Mutating a minibinder against Immunity protein 50

The target is Immunity protein 50 from Sphingomonas: MAGDPAIVKVTEAATALFREGMGINVFVDRSEDDPIREEERPAMAIRCVQIEFTPAMGQGEMLHECTFDFDFYEEDLTFGGISANLSRMIARGNALVAADRTLGGMLQQFELRTATAELDATPDLGCAILTAEISFLTPRDDFTTILGASGIF

The starting binder has the sequence: MEEEVRRMQEIESKLSVIELVKLRARRVEAYLRLIELREEGKEEEFKALAREMIKKMEEFYEEVQ

Predicted starting complex, target first:
């Protein structure tokens, strides 16, 4: 973990959060060619979709504003939409985030933004794509060091 | 409240990032309740829960050594 890019450290901590707090399988950067299988459910797939870089005030810092997808896969292949089970998984995920918005002191922001159900194909039944905004600071010229945030208290 | 907050912060500072994330994930309900009590200004309820939480945090710290 030391020496890794900040985004890798953040992703590893998010994985630990959901594995520990929900007791589900968590996969990072799962290939679209290797969809989540029924026996792997309940599960989450984590992917960072976009990073926007914004120089922060004081000129020595870079704000990383990331869009993450957290795809929840419920145990059953429930017909389309955000089922009651997916809703429970989303609510639990949100509670975990609310209890630790800094993700162990690393993040400036961790907010859930949207939840979208996929309707069209068997691997996507019982799946909700949850988008979140995650932001953190690094030195402008060193993306391997995270400039932490205050704790919850 | 400040004394209990400082003690909790002290224990948390001894943990690695991953350990802290795990602690908070295991105690999510307590952390959420503490946040709520602090926001509502319910000082005595906050202190009571915080003291209980400090014991659990110390146990967790010992577990991960």
């Amino acid at each position: 973990m030391a020496g890794d890019p900040a985004i890798v450290k953040v992703t590893e901590a998010a994985t630990a959060l959901f594995r520990e707090g929900m007791g589900i399988n968590v996969f990072v950067d799962r290939s679209e060619d290797d969809p989540i299988r029924e026996e792997e459910r309940p599960a989450m797939a984590i992917r960072c979709v976009q990073i926007e870089f914004t120089p922060a005030m004081g000129q020595g810092e870079m704000l990383h504003e990331c869009t993450f997808d957290f795809d929840f896969y419920e145990e059953d292949l429930t017909f389309g939409g955000i089922s009651a089970n997916l809703s429970r998984m989303i609510a639990r995920g949100n509670a975990l985030v609310a209890a630790d918005r800094t993700l162990g002191g690393m993040l400036q922001q961790f907010e859930l933004r949207t939840a979208t159900a996929e309707l069209d194909a068997t691997p996507d039944l019982g799946c909700a794509i949850l988008t979140a905004e995650i932001s953190f600071l690094t030195p402008r010229d060193d993306f391997t060091t995270i400039l932490g945030a205050s704790g919850i208290f | 409240m400040e004394e209990e907050v400082r003690r909790m912060q002290e224990i948390e500072s001894k943990l690695s990032v991953i350990e802290l994330v795990k602690l908070r994930a295991r105690r999510v309900e307590a952390y959420l309740r503490l946040i709520e009590l602090r926001e509502e200004g319910k000082e005595e309820e906050f202190k009571a829960l915080a003291r209980e939480m400090i014991k659990k945090m110390e146990e967790f710290y010992e577990e991960v050594q």

All structures and effects described here come from comparing computed models, and none has been measured.

R24P gives a far worse predicted binder than the starting design. The binder's R24, in helix 2, forms a salt bridge with the target's D100, hydrogen-bonds to T102 and rests against I152. With proline, the complex cannot be modelled with confidence. Proline can make neither polar interaction, and it probably also distorts the helix that carries most of the interface.

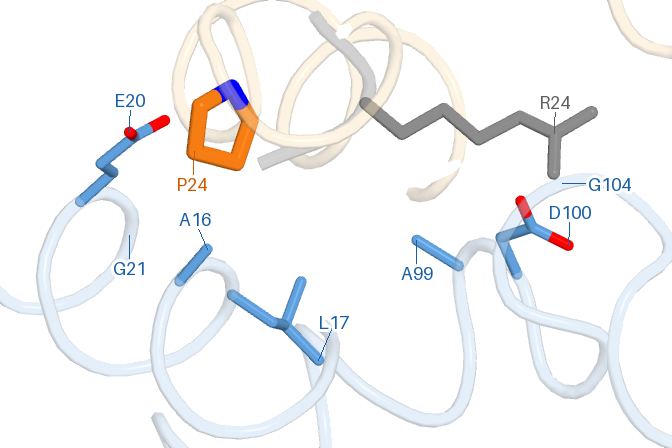
R24P near the target's D100 and G104, with the old side chain in gray, the new one in orange and target residues in blue. Throughout, dashed lines are the polar contacts of just the one model drawn; the text goes by what most predictions agree on, which may be fewer bonds.

With V21D, the binder is predicted to hold the target much less tightly. V21, one turn earlier in helix 2, nestles among the target's A16, L17 and L103, and the mutant has no reliable binding pose. Aspartate would bring a charge into this nonpolar patch, probably losing its surrounding water with nothing to compensate.

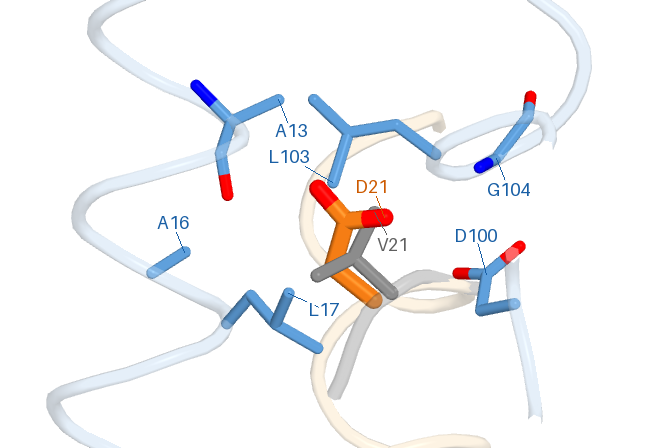
V21D laid onto the earlier pose, near the target's A16, L17 and L103.

Set against the starting design, S13G is predicted to be about equivalent and is not kept. Neither serine nor glycine at this helix 1 position makes lasting contact with the target. The binder's R24 loses touch with the target's I152, apparently at little cost.

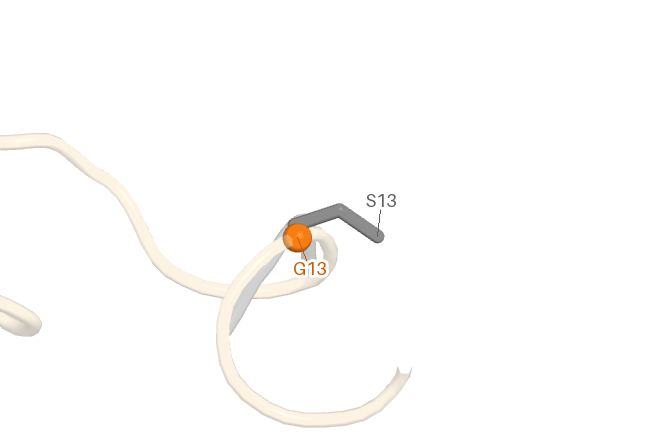
S13G, with no target residue close enough to draw.

A25E yields a much poorer binder in the prediction. The binder's A25, in helix 2, lies against the target's E20, and with glutamate no dependable complex emerges. The longer side chain may not fit, and it would also place one negative charge beside another.

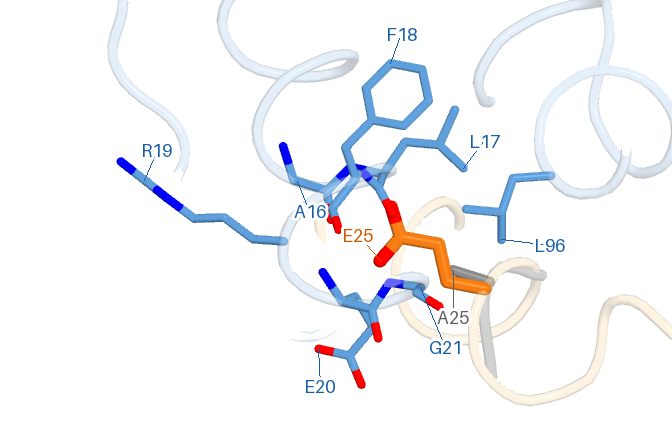
A25E laid onto the earlier pose, near the target's L17, E20 and G21.

With A25V, the modelled binding is far weaker. The alanine's contact with the target's E20 again gives way to an uncertain pose. Valine is uncharged and only modestly larger, so repulsion cannot account for both results. A shortage of room is the likelier common cause.

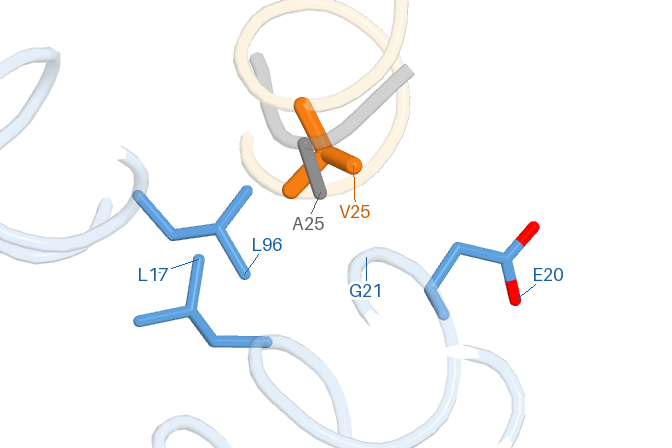
A25V beside the target's L17, E20, G21 and L96.

Compared with the starting design, L32E is predicted to be much worse. L32, further along helix 2, covers the target's A95, A98 and A99, whereas glutamate only grazes A95 and A99. The binder's K22 gains a contact with the target's A16, but its V28 loses A95 and its R38 loses F153. A surface of alanine methyl groups offers a carboxylate no partner, which probably explains the preference for leucine.

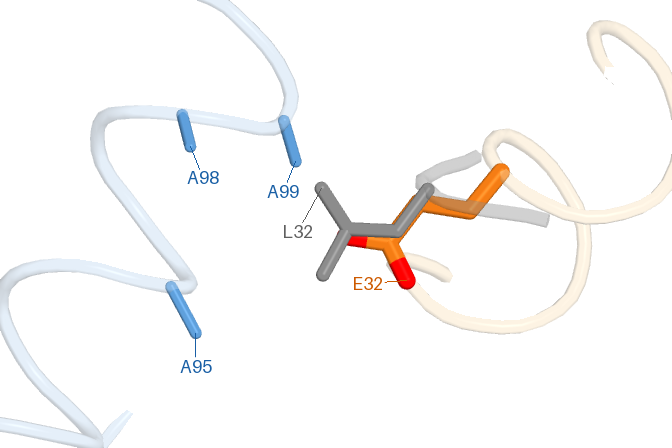
L32E facing the target's A95, A98 and A99.

R24M makes a far weaker predicted binder. Methionine lies against the target's D100 and L103, but the arginine's salt bridge to D100, hydrogen bond to T102 and contact with I152 are gone. The binder's R38 also parts from the target's F153. Since methionine suits a helix well, this result suggests that the arginine's polar interactions matter, beyond any harm proline does to the backbone.

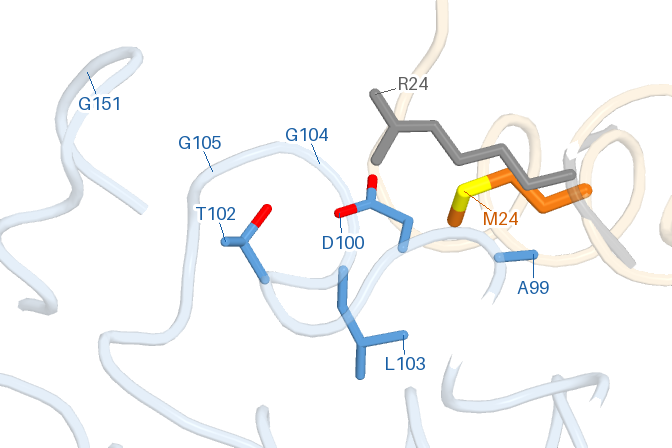
R24M beside the target's D100, T102 and L103.

With A25Y, the binder is expected to bind much less tightly, and the model cannot settle on a placement for it. Where the alanine fits against the target's E20, a tyrosine ring would probably hold the two proteins apart.

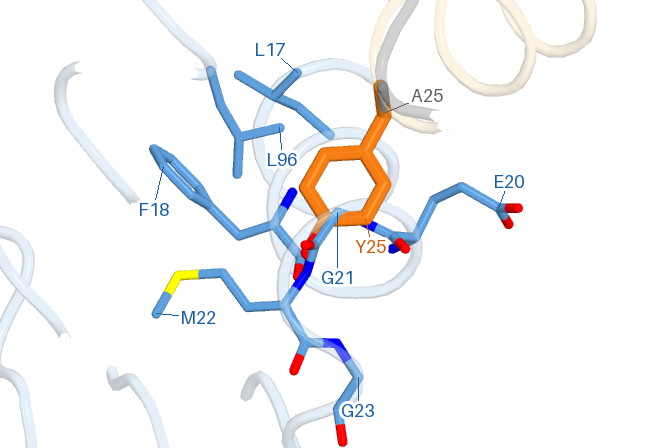
A25Y laid onto the earlier pose, near the target's L17, E20, G21 and L96.

Relative to the starting design, V28A is predicted to be better. It becomes the best design so far, and the mutation is carried forward. V28, in helix 2, sits against the target's A95, L96 and A99, while alanine only brushes R92, L96 and A99. Elsewhere, the binder's A25 gains the target's L17 and its V17 gains F153, although its M8 and Y31 lose F153 and its R24 loses I152. The smaller side chain, which also favors a helix more than valine does, may let helix 2 settle more comfortably against the target.

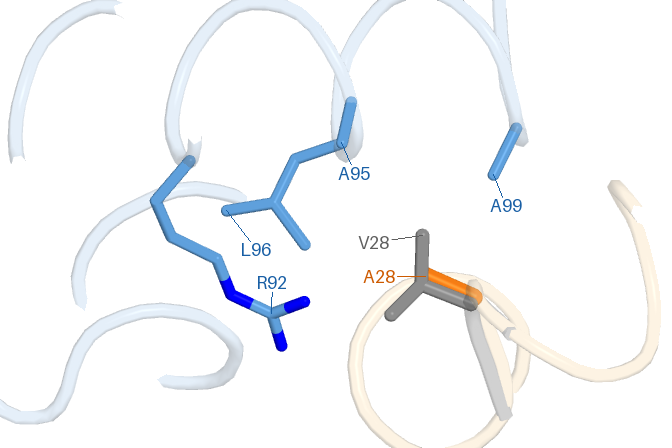
V28A facing the target's R92, A95, L96 and A99.

A25I, added to V28A, gives a much worse predicted binder. The binder's A25 now touches both L17 and E20 of the target, and isoleucine in its place leaves no credible pose. Shrinking the binder's residue 28 does not seem to have made room for a branched side chain here.

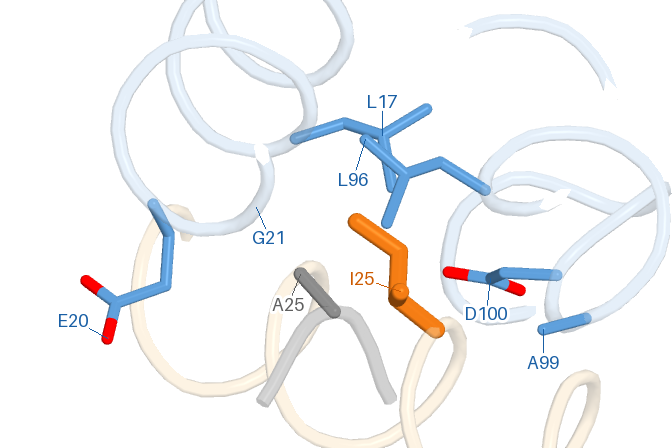
A25I laid onto the earlier pose, near the target's L17, E20 and L96.

With R26Y, the predicted hold on the target is far weaker. The binder's R26, in helix 2, forms a salt bridge with the target's E20, and the tyrosine mutant cannot be placed reliably. A neutral ring cannot replace that charge pairing, though its bulk may also contribute.

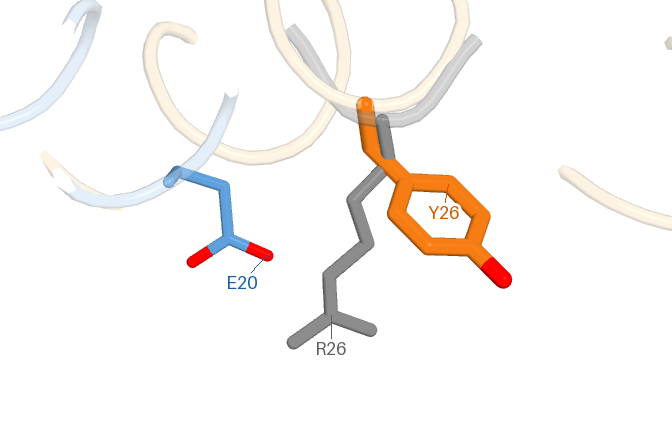
R26Y laid onto the earlier pose, beside the target's E20.

Against the best design so far, M53L is computed to be roughly equivalent and is not retained. Neither residue at this helix 3 position engages the target steadily. The binder's V5, Y31 and L34 pick up the target's F153, while its V17 loses F153 and G104. These contacts seem able to shift with little net effect.

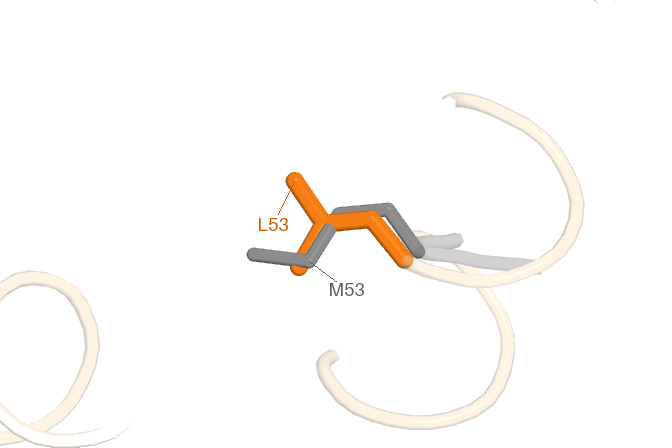
M53L, with no target residue within drawing range.

A25F produces a far poorer binder in the model. The alanine's close fit with the target's L17 and E20 is lost to an undetermined pose. Charged, branched and aromatic replacements have all fared badly here, and what they share is being larger than alanine.

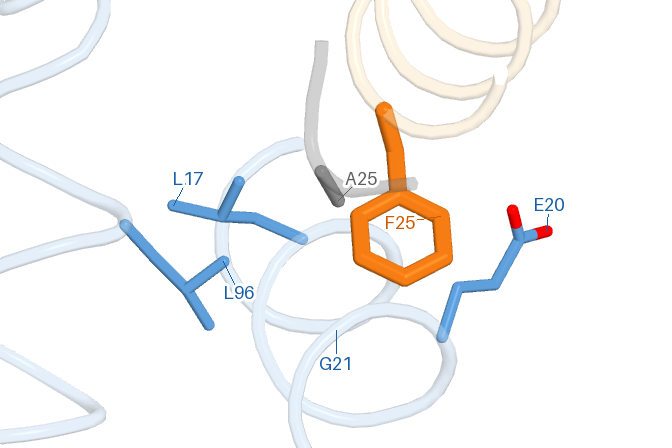
A25F beside the target's L17, E20, G21 and L96.

With E29Q, the binder is predicted to bind much less tightly. The binder's E29, in helix 2, makes a salt bridge with the target's R92, whereas glutamine lies against G21 instead. The binder's L32 also loses the target's A98 and A99. The two side chains are nearly the same size, so the charge is probably what matters, perhaps by holding this stretch of helix against the target.

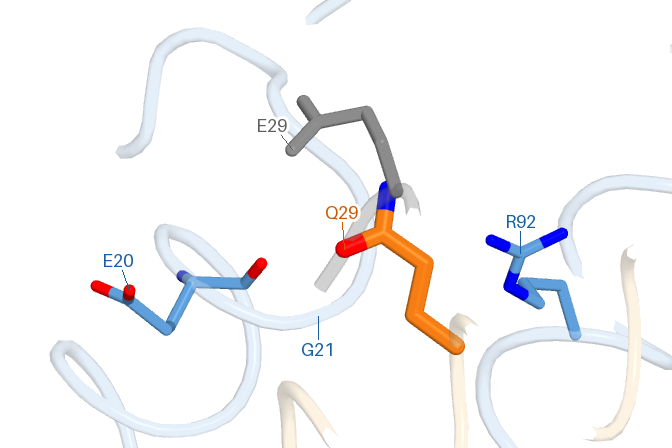
E29Q with the old binder laid onto the new pose, near the target's E20, G21 and R92.

Next to the best design so far, I18A is predicted to be far worse. I18, near the start of helix 2, leans on the target's E12 and A13, and the alanine mutant has no trustworthy pose. A methyl group is probably too short to reach this surface, so the trimming that helps at binder position 28 does not transfer here.

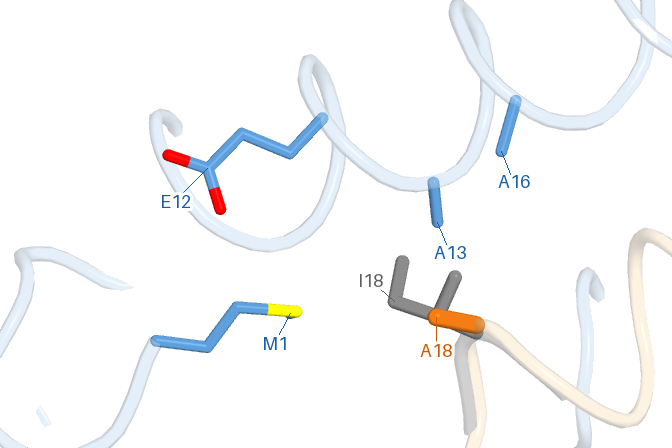
I18A laid onto the earlier pose, near the target's M1, E12, A13 and A16.

R27N gives a better predicted binder, and joins V28A in the best design so far. Although it lies in helix 2, neither the arginine nor the asparagine makes sustained contact with the target. The binder's V5 and M8 gain the target's F153 and its Y31 gains I152, while its V17 loses F153 and its A25 loses L17. The effect is presumably indirect, and these contacts do not clearly explain it.

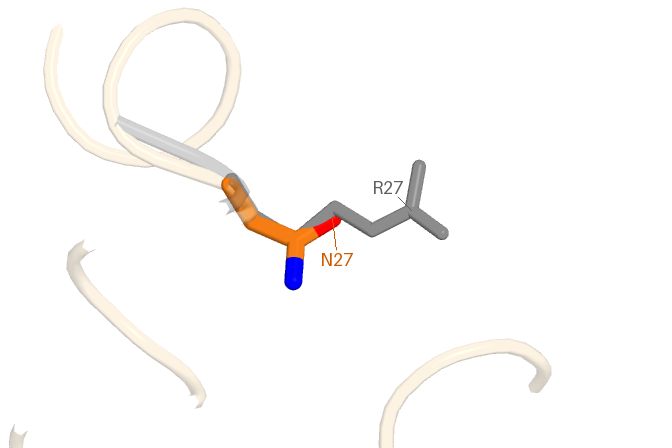
R27N, with no target residue near enough to show.

With R38Y, the binder is expected to bind about as tightly as the best design so far, and the mutation is not adopted. At this site late in helix 2, both arginine and tyrosine lie against the target's F153, and the mutant adds a contact between the binder's I35 and the target's I152. Either a long side chain or a ring can apparently cover the phenylalanine.

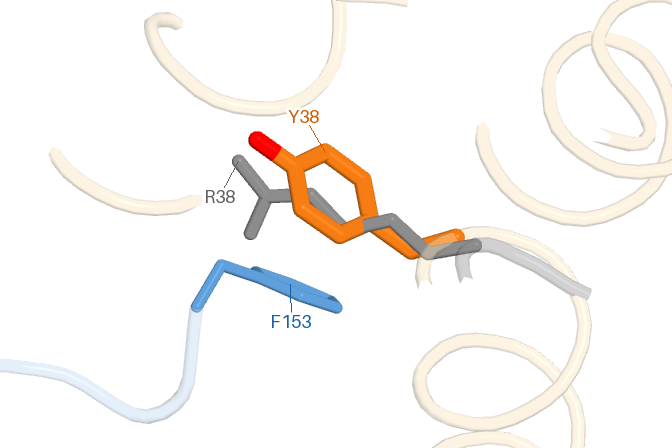
R38Y beside the target's F153.

Compared with the best design so far, N27P is predicted to be much worse. The binder's N27 has no persistent target contact, yet proline leaves the complex without a convincing pose. Proline cannot donate a backbone hydrogen bond, so it probably bends helix 2 and displaces the binding residues on either side.

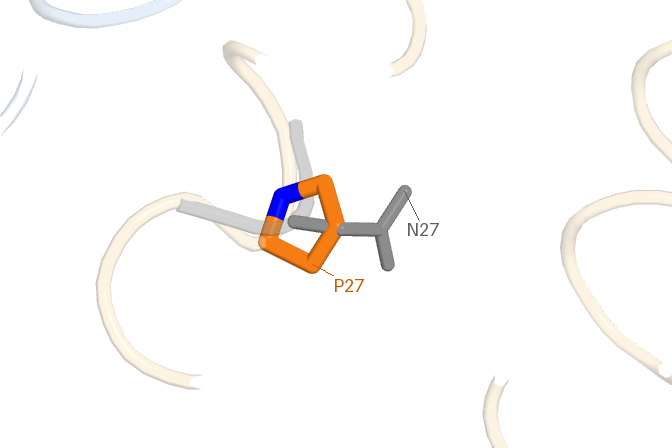
N27P, with no target residue close enough to draw.

The best design overall is R27N/V28A, which has a confidently modelled interface and is predicted to bind far better than the starting design. Its sequence is: MEEEVRRMQEIESKLSVIELVKLRARNAEAYLRLIELREEGKEEEFKALAREMIKKMEEFYEEVQ

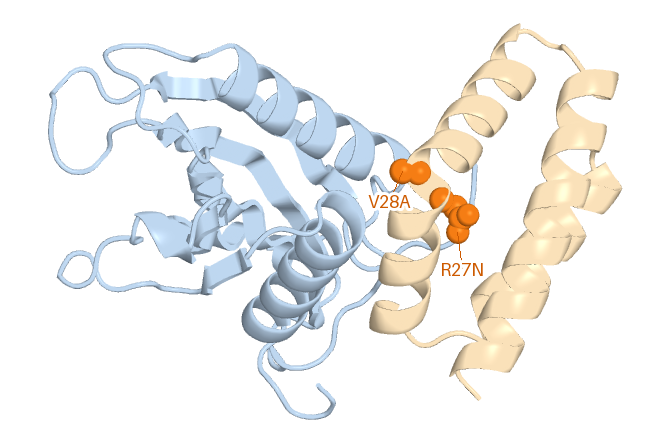
The final complex, with the target in pale blue, the binder in pale orange and the side chains changed by R27N/V28A as orange spheres.

For this target, the predictions favor an unbroken helix 2 with nonpolar side chains matched to the space available. The binder's I18 meets the target's A13 and A16, its V21 fits among A16, L17 and L103, and its L32 covers A95, A98 and A99. Between these, small residues are preferred: alanine outperforms every replacement tried at binder position 25, and outperforms valine at 28.

The predictions also favor complementary charges, with the binder's R24 paired to the target's D100 and hydrogen-bonded to T102, its R26 paired to E20, and its E29 paired to R92. Asparagine is preferred to arginine at binder position 27, for unclear reasons. Contacts around the target's I152 and F153 seem more adaptable, and the mutations tried at binder positions 13, 38 and 53 make little difference. The changes to avoid in the binder are proline within helix 2, acidic residues at 21 or 32, added bulk at 25, shortening I18 and removing the charge at 24, 26 or 29.